A phenylalanine on a target helix, surrounded by methionines and other nonpolar side chains, was the landmark of this site, with lysine and arginine lying farther along the helix. The target was a DUF6378 domain-containing protein from Dyella, possibly just one domain of it.

Target sequence: MKPKSVIVQGPMGCGKTTNGKRIADFLGLNHLVDDWNPADGMQANGSCYLTSFHPAMLPEGVDVLHYADVMAAVNTRDALRPKDASEILYCAADALGDRAEIRDQADGERSMARAIAAFNAVHGTSLTELQGWNFMLVLKIARSSAGRVHVDDYTDAAGYAALAGECAQRIHQAAA

Starting 64-residue minibinder: FFSFSSSEEDEQDFRFFLAWMEMMAEGNIDAASAAEIMKKYDLTPEEFDELYPIFRAMIEASNQ

Here is the predicted structure of the unmutated complex.
């Protein structure tokens, strides 16, 4: 039996066209109708209807999902799929690149260095940024050992190890 | 940097980070003192039991 048809609603430009096939596949729906107008009608089963029409204009009694919510689920499922080691490293590199762009937009300041400096000022301690990155690496290893397989923990661990390495190099260069 | 894994679940990781910083500031910390710090940051006994051996090992290694 074919699954019930679903409407996926989101604003223009949200990514429905680019990700529509991923969404339909995730929902188990074999037919995709992009840029769907409710006036064209719909099949009761088997179809994924992508639309920017306001939710109030959509037919009653049909499952309506918001694009952002379904994409979050799709991305979560994709994050849990088996990945080889090279792909895990590429995922970590992508995340580091995204972080650098956000940092440049948001003020350019490193959050770990800032958190450690603030703590040291309040408590009169001498903790280091490198200790902070190493702790986050160890935390991700510990969480991964808790009996659940979360590939994101290993992707995060790889990223924290790289940030620790970058930090250690800066410290060595400054001492030179 | 915390935004590297900045989902809603990463607030717990941030509380662990704060607890770790406080444990490092104390130095030679025992299990009772660690439990008080974990409680201060709303970390449950289950979370404490899972992660404390690792925190203790990190503290002991940095004191060597």
């Amino acid at each position: 039996m074919k699954p019930k048809s679903v409407i996926v609603q989101g604003p223009m430009g949200c990514g429905k066209t680019t990700n529509g096939k991923r969404i339909a596949d995730f929902l188990g729906l074999n037919h995709l109708v992009d840029d769907w107008n409710p006036a064209d009608g719909m099949q009761a089963n088997g179809s994924c209807y992508l639309t920017s029409f306001h939710p109030a204009m959509l037919p009653e009694g049909v499952d309506v999902l918001h694009y952002a919510d379904v994409m979050a689920a799709v991305n979560t499922r994709d994050a849990l799929r088996p990945k080889d080691a090279s792909e895990i490293l590429y995922c970590a590199a992508d995340a580091l690149g995204d972080r650098a762009e956000i940092r440049d937009q948001a003020d350019g300041e490193r959050s770990m260095a800032r958190a450690i400096a603030a703590f040291n000022a309040v408590h009169g301690t001498s903790l280091t940024e490198l200790q902070g990155w190493n702790f986050m690496l160890v935390l991700k290893i510990a969480r991964s050992s808790a009996g659940r397989v979360h590939v994101d923990d290993y992707t995060d661990a790889a990223g924290y190890a790289a940030l620790a390495g970058e930090c250690a190099q800066r410290i060595h260069q400054a001492a030179a | 940097f915390f935004s590297f894994s900045s989902s809603e679940e990463d607030e717990q990781d941030f509380r662990f980070f704060l607890a770790w910083m406080e444990m490092m500031a104390e130095g030679n910390i025992d299990a009772a003192s660690a439990a008080e710090i974990m409680k201060k940051y709303d970390l449950t006994p289950e979370e404490f039991d899972e992660l404390y051996p690792i925190f203790r090992a990190m503290i002991e290694a940095s004191n060597q």

All structures and binding changes here were computed, not measured. Replaced residues always belong to the binder, and the residues they touch belong to the target.

The first trial put tyrosine in place of Phe4 and asparagine in place of Asp13. Phe4, in the opening loop, lay against Ala95, Leu96, Asp156, Gly159 and Tyr160, while Asp13, in helix 1, formed salt bridges with Lys140 and Arg143. Predicted binding deteriorated relative to the starting design, and no reliable pose emerged. Losing the charge or crowding in a hydroxyl could each explain that.

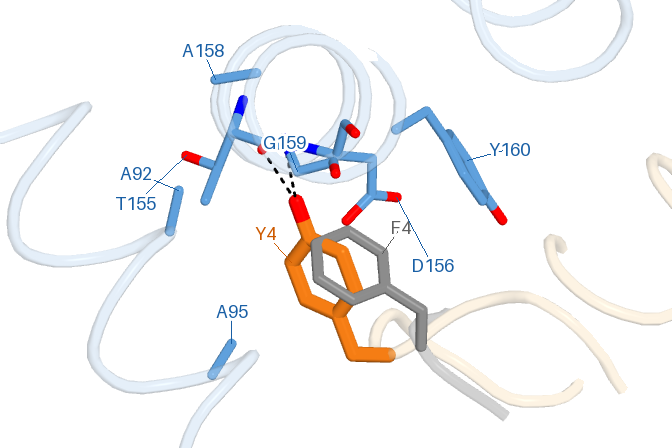
Tyrosine in place of Phe4 near target Ala95, Asp156 and Tyr160, with the old side chain gray, the new one orange and target residues blue. Dashes in these pictures mark polar contacts in a single prediction; only those that persist from model to model count as bonds in the text.

Next came tyrosine in place of Ser5, which grazed Asp156, and phenylalanine in place of Met58, which rested on Phe135 and Val138 from helix 3. The modelled binder held on about as tightly as before, so neither was kept. The pose shifted, Tyr5 reached Tyr160 and Phe58 added Asn134, but binder Gln12 and Phe17 lost contacts, perhaps cancelling the gains.

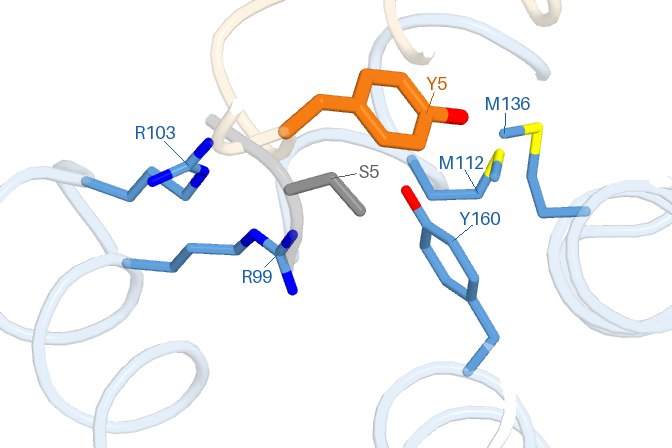
Tyrosine in place of Ser5 near target Arg99 and Tyr160, with the old binder overlaid on the new pose.

The third trial placed lysine at Ser5 and histidine in place of Phe17, which nestled among Met112, Ile116, Phe135 and Met136. Predicted affinity diminished, and the binder could not be confidently placed. A polar ring probably suited that greasy patch poorly, though the lysine may have contributed.

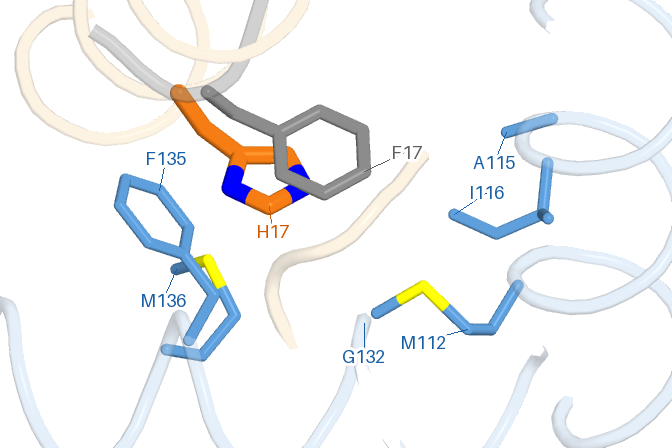
Histidine in place of Phe17 among target Met112, Ile116, Phe135 and Met136.

Isoleucine in place of Phe16 altered a helix 1 residue that leaned on Leu139. The computed effect on binding was an improvement, making this the best design so far. Ile16 touched both Phe135 and Leu139, and binder Glu9 gained a salt bridge to Lys140. The branched side chain may have let the helix settle better.

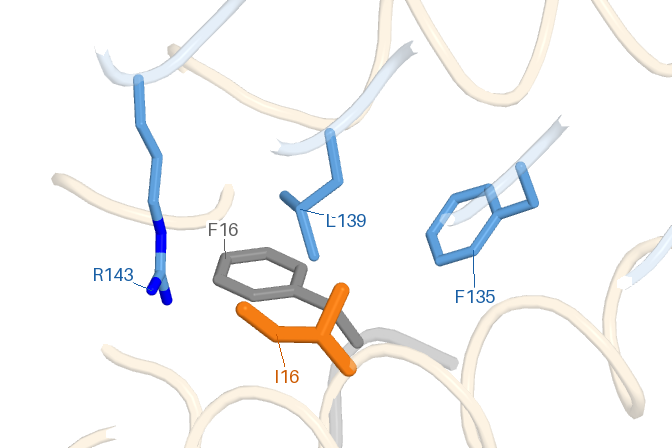
Isoleucine in place of Phe16 beside target Phe135 and Leu139.

Tyrosine in place of Phe17 added a hydroxyl to the ring lying on Met112, Phe135 and Met136. Predicted binding deteriorated against the best design so far, leaving no dependable pose. This replacement came alone and, like the histidine, suggested a patch with little tolerance for polar atoms.

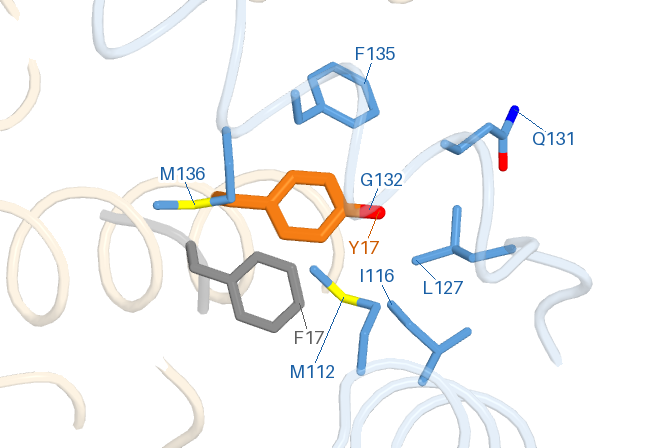
Tyrosine in place of Phe17 near target Met112, Phe135 and Met136.

Glutamate in place of Met24, which covered Leu127, came with valine in place of Ile54, which brushed Val138 and Ala142. The binder was expected to hold on more loosely, and its position became uncertain. Either a charge against leucine or a shorter side chain in helix 3 could have been responsible.

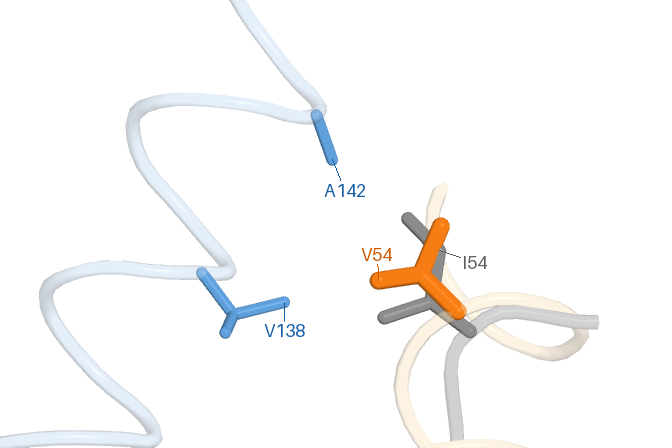
Valine in place of Ile54 near target Val138 and Ala142.

In the opening loop, threonine went in place of Phe1, whose backbone hydrogen-bonded to Arg99, and glycine in place of Ser3, which skimmed Tyr160. Predicted affinity improved, and both were carried forward. The new residues made only glancing contacts, but binder Phe2 now lay against Arg110. A more flexible loop may have helped, though neither replacement was tested alone.

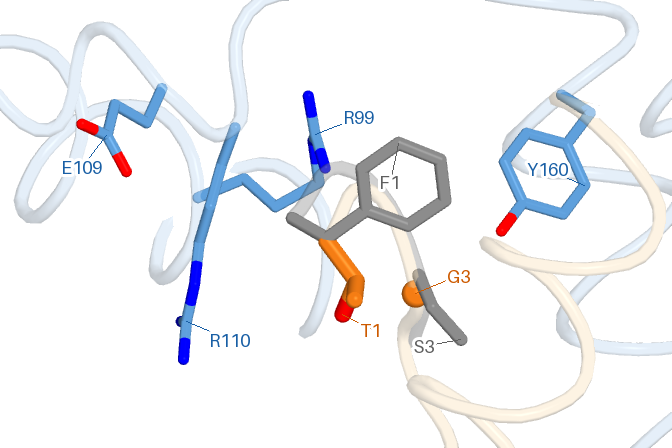
Threonine in place of Phe1 and glycine in place of Ser3 near target Arg99, Arg110 and Tyr160.

Tryptophan in place of Ile16 revisited the contact with Phe135 and Leu139. The modelled effect was neutral, and isoleucine stayed. Trp16 touched only Leu139 and binder Gln12 lost its hydrogen bond to Arg143, while binder Phe17 and Leu51 gained packing. Side-chain size alone evidently did not explain this position's preferences.

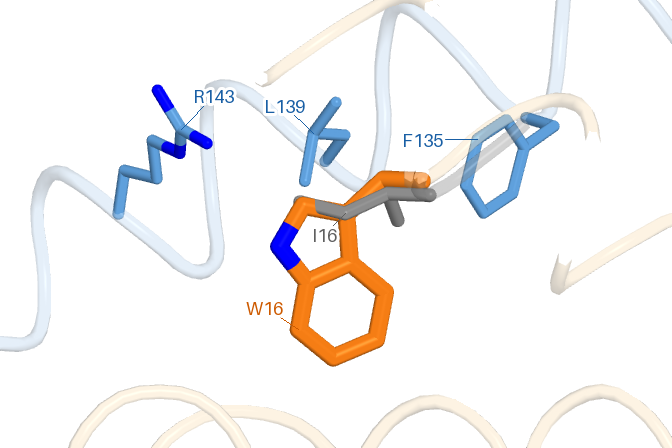
Tryptophan in place of Ile16 beside target Phe135, Leu139 and Arg143.

Then came glutamate in place of Asp13, the partner of Lys140 and Arg143, and arginine in place of Met58, over Phe135 and Val138. Predicted binding deteriorated sharply, with no trustworthy pose. Arginine brought charge to a nonpolar surface, and the longer acid may have fitted the salt bridges badly despite keeping its charge.

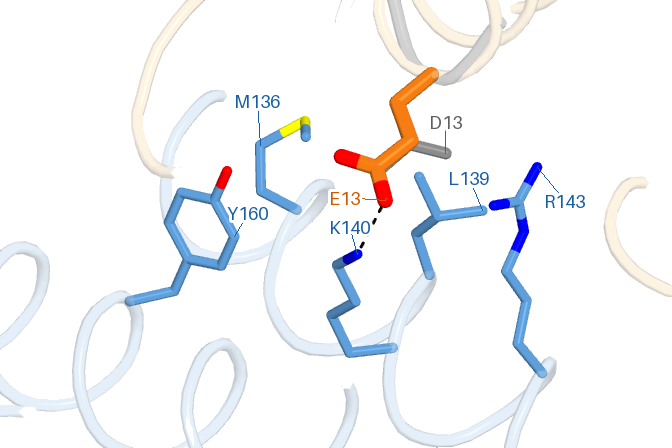
Glutamate in place of Asp13 near target Leu139, Lys140 and Arg143.

Tyrosine in place of Met24 and leucine in place of Ala25 enlarged the helix 1 residues touching Leu127 and Phe119, respectively. The modelled binder held on far more loosely and found no convincing position. Crowding was a plausible cause, from either replacement or both.

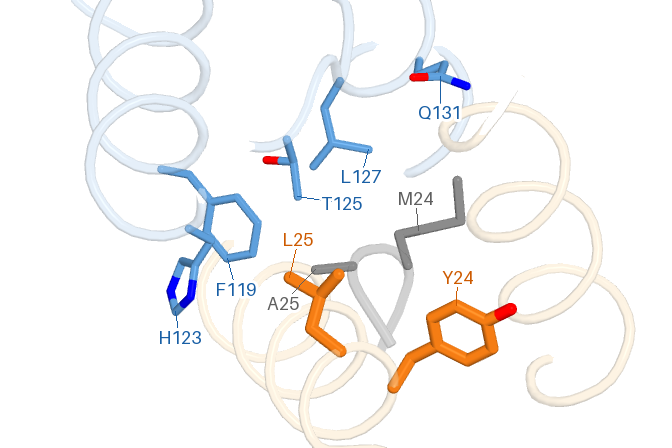
Tyrosine in place of Met24 and leucine in place of Ala25 near target Phe119 and Leu127.

Leucine in place of Met24, again at Leu127, was paired with glutamine in place of Phe55, which sat against Phe135. Predicted affinity diminished greatly, and no pose was dependable. Losing an aromatic contact seemed a likely cause, but every trial altering Met24 had fared poorly, so leucine could not be cleared.

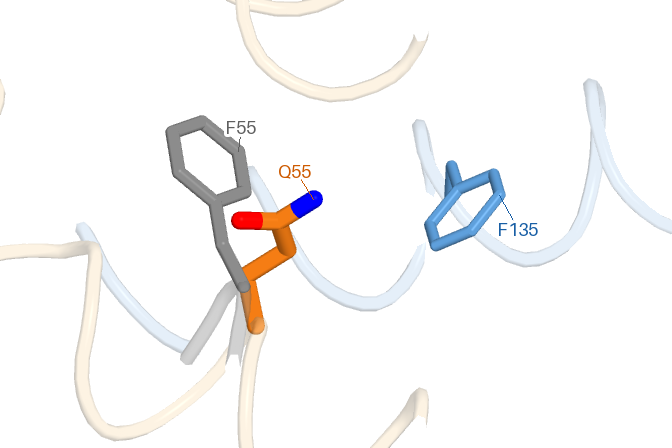
Glutamine in place of Phe55 beside target Phe135.

The twelfth trial put tyrosine in place of Phe14, which had no consistent target contact, and leucine in place of Glu50, which lightly touched Ala142, Arg143, Ala146 and Arg148. The computed effect was an improvement, and both joined the best design so far. Tyr14 met Arg110, Leu50 settled on Ala142, and binder Glu9 gained a salt bridge to Arg148. These gains apparently outweighed some lost packing in the opening loop.

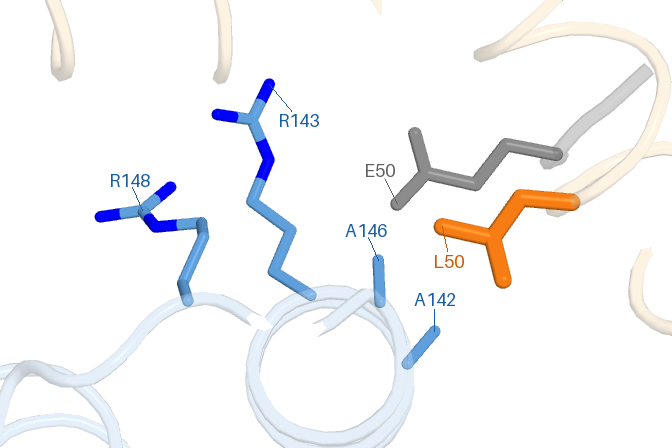
Leucine in place of Glu50 near target Ala142, Arg143 and Arg148.

Aspartate in place of Glu22 shortened an acid resting on Phe119. Predicted binding improved, and the replacement was kept. Asp22 only grazed the ring, and binder Glu9 came near the like-charged Asp156. Drawing a charge back from a nonpolar surface may have helped, but the contacts offered no clear explanation.

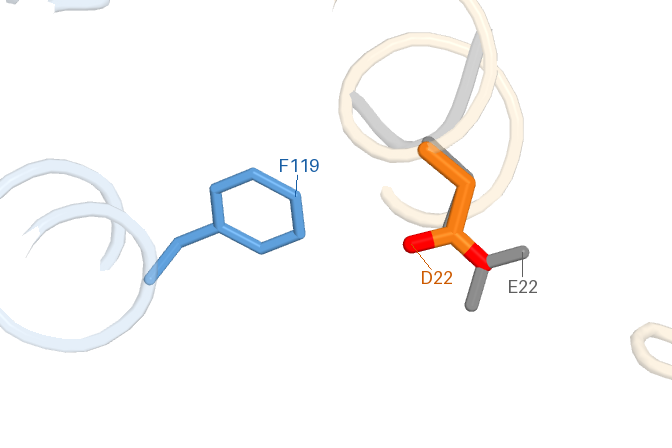
Aspartate in place of Glu22 beside target Phe119.

Threonine in place of Glu9 and lysine in place of Asp13 changed acids that both paired with Lys140 and Arg143, with Glu9 also reaching Arg148. The binder was expected to hold on far more loosely. Thr9 made no lasting contact, and Lys13 lay on Met136, close to the positive Lys140. Attraction had probably given way to repulsion.

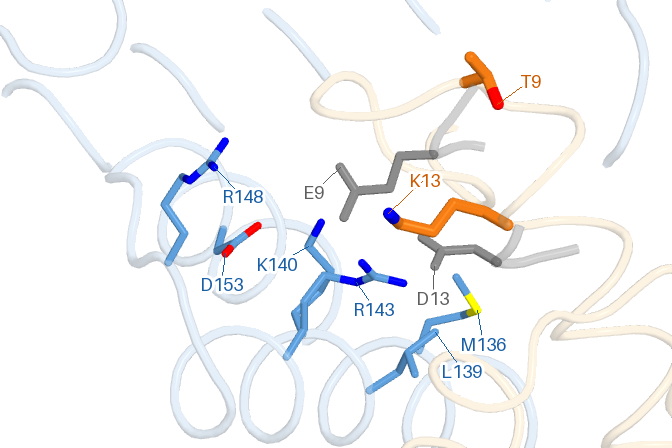
Threonine in place of Glu9 and lysine in place of Asp13 near target Lys140, Arg143 and Arg148.

Histidine went in place of both Phe4, seated against Ala95, Leu96, Arg99, Asp156 and Gly159, and Leu50, lying on Ala142 and Arg143. Predicted affinity diminished sharply. His4 merely brushed Asp152 and His50 only Ala146, suggesting that the polar rings could not sustain the nonpolar packing.

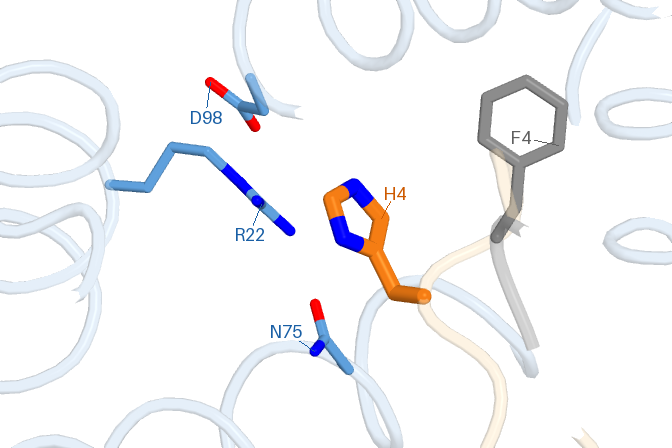
Histidine in place of Phe4 with target Arg22, Asn75 and Asp98, the old binder overlaid on the new pose.

Proline in place of Phe2 came with glycine in place of Ser5. Phe2 touched Ser111 and hydrogen-bonded through its backbone to Arg99, while Ser5 hydrogen-bonded to Asp156. The computed effect on binding was a reduction. Pro2 lay on Met112 and Trp133, but both hydrogen bonds were gone, probably loosening the loop.

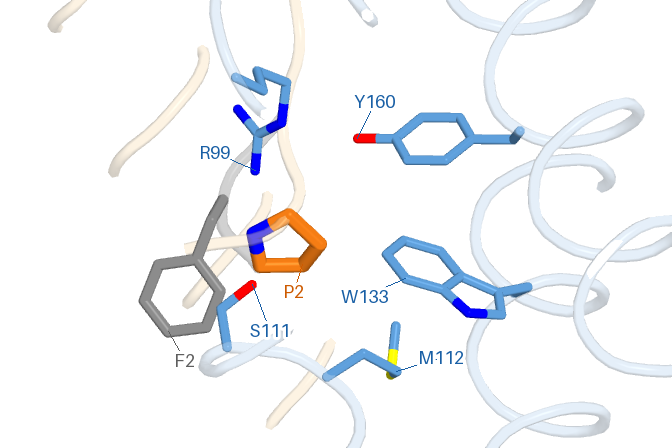
Proline in place of Phe2 near target Arg99, Met112 and Trp133.

The best design overall came from the thirteenth trial and carried Thr1, Gly3, Tyr14, Ile16, Asp22 and Leu50. Its predicted binding was far better than the starting design's, with a confidently modelled interface.

Final sequence: TFGFSSSEEDEQDYRIFLAWMDMMAEGNIDAASAAEIMKKYDLTPEEFDLLYPIFRAMIEASNQ

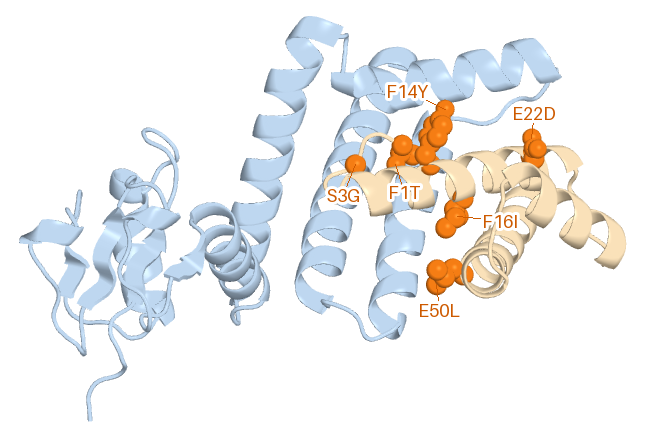
The final complex, with the target pale blue, the binder pale orange and side chains differing from the start as orange spheres.

Overall, the predictions favored nonpolar cover for the target surface around Phe135, supplied by binder Ile16, Phe17 and Trp20 and by hydrophobic residues at 51, 54 and 58. Binder Met21, Met24 and Ala25 covered target Phe119 and Leu127, and Leu50 covered Ala142. They also favored acids at binder 9 and 13 facing the target's Lys140, Arg143 and Arg148, plus a loop that seated Phe4 by target Ala95 and Leu96 and hydrogen-bonded to Arg99 and Asp156.

The clearest thing to avoid was a polar group at binder 17. On the weaker evidence of paired replacements, the predictions also disfavored polar or charged side chains at binder 4, 24, 55 and 58, histidine at 50, extra bulk at 24 and 25, altering the acids at 9 and 13, and breaking the loop's hydrogen bonds.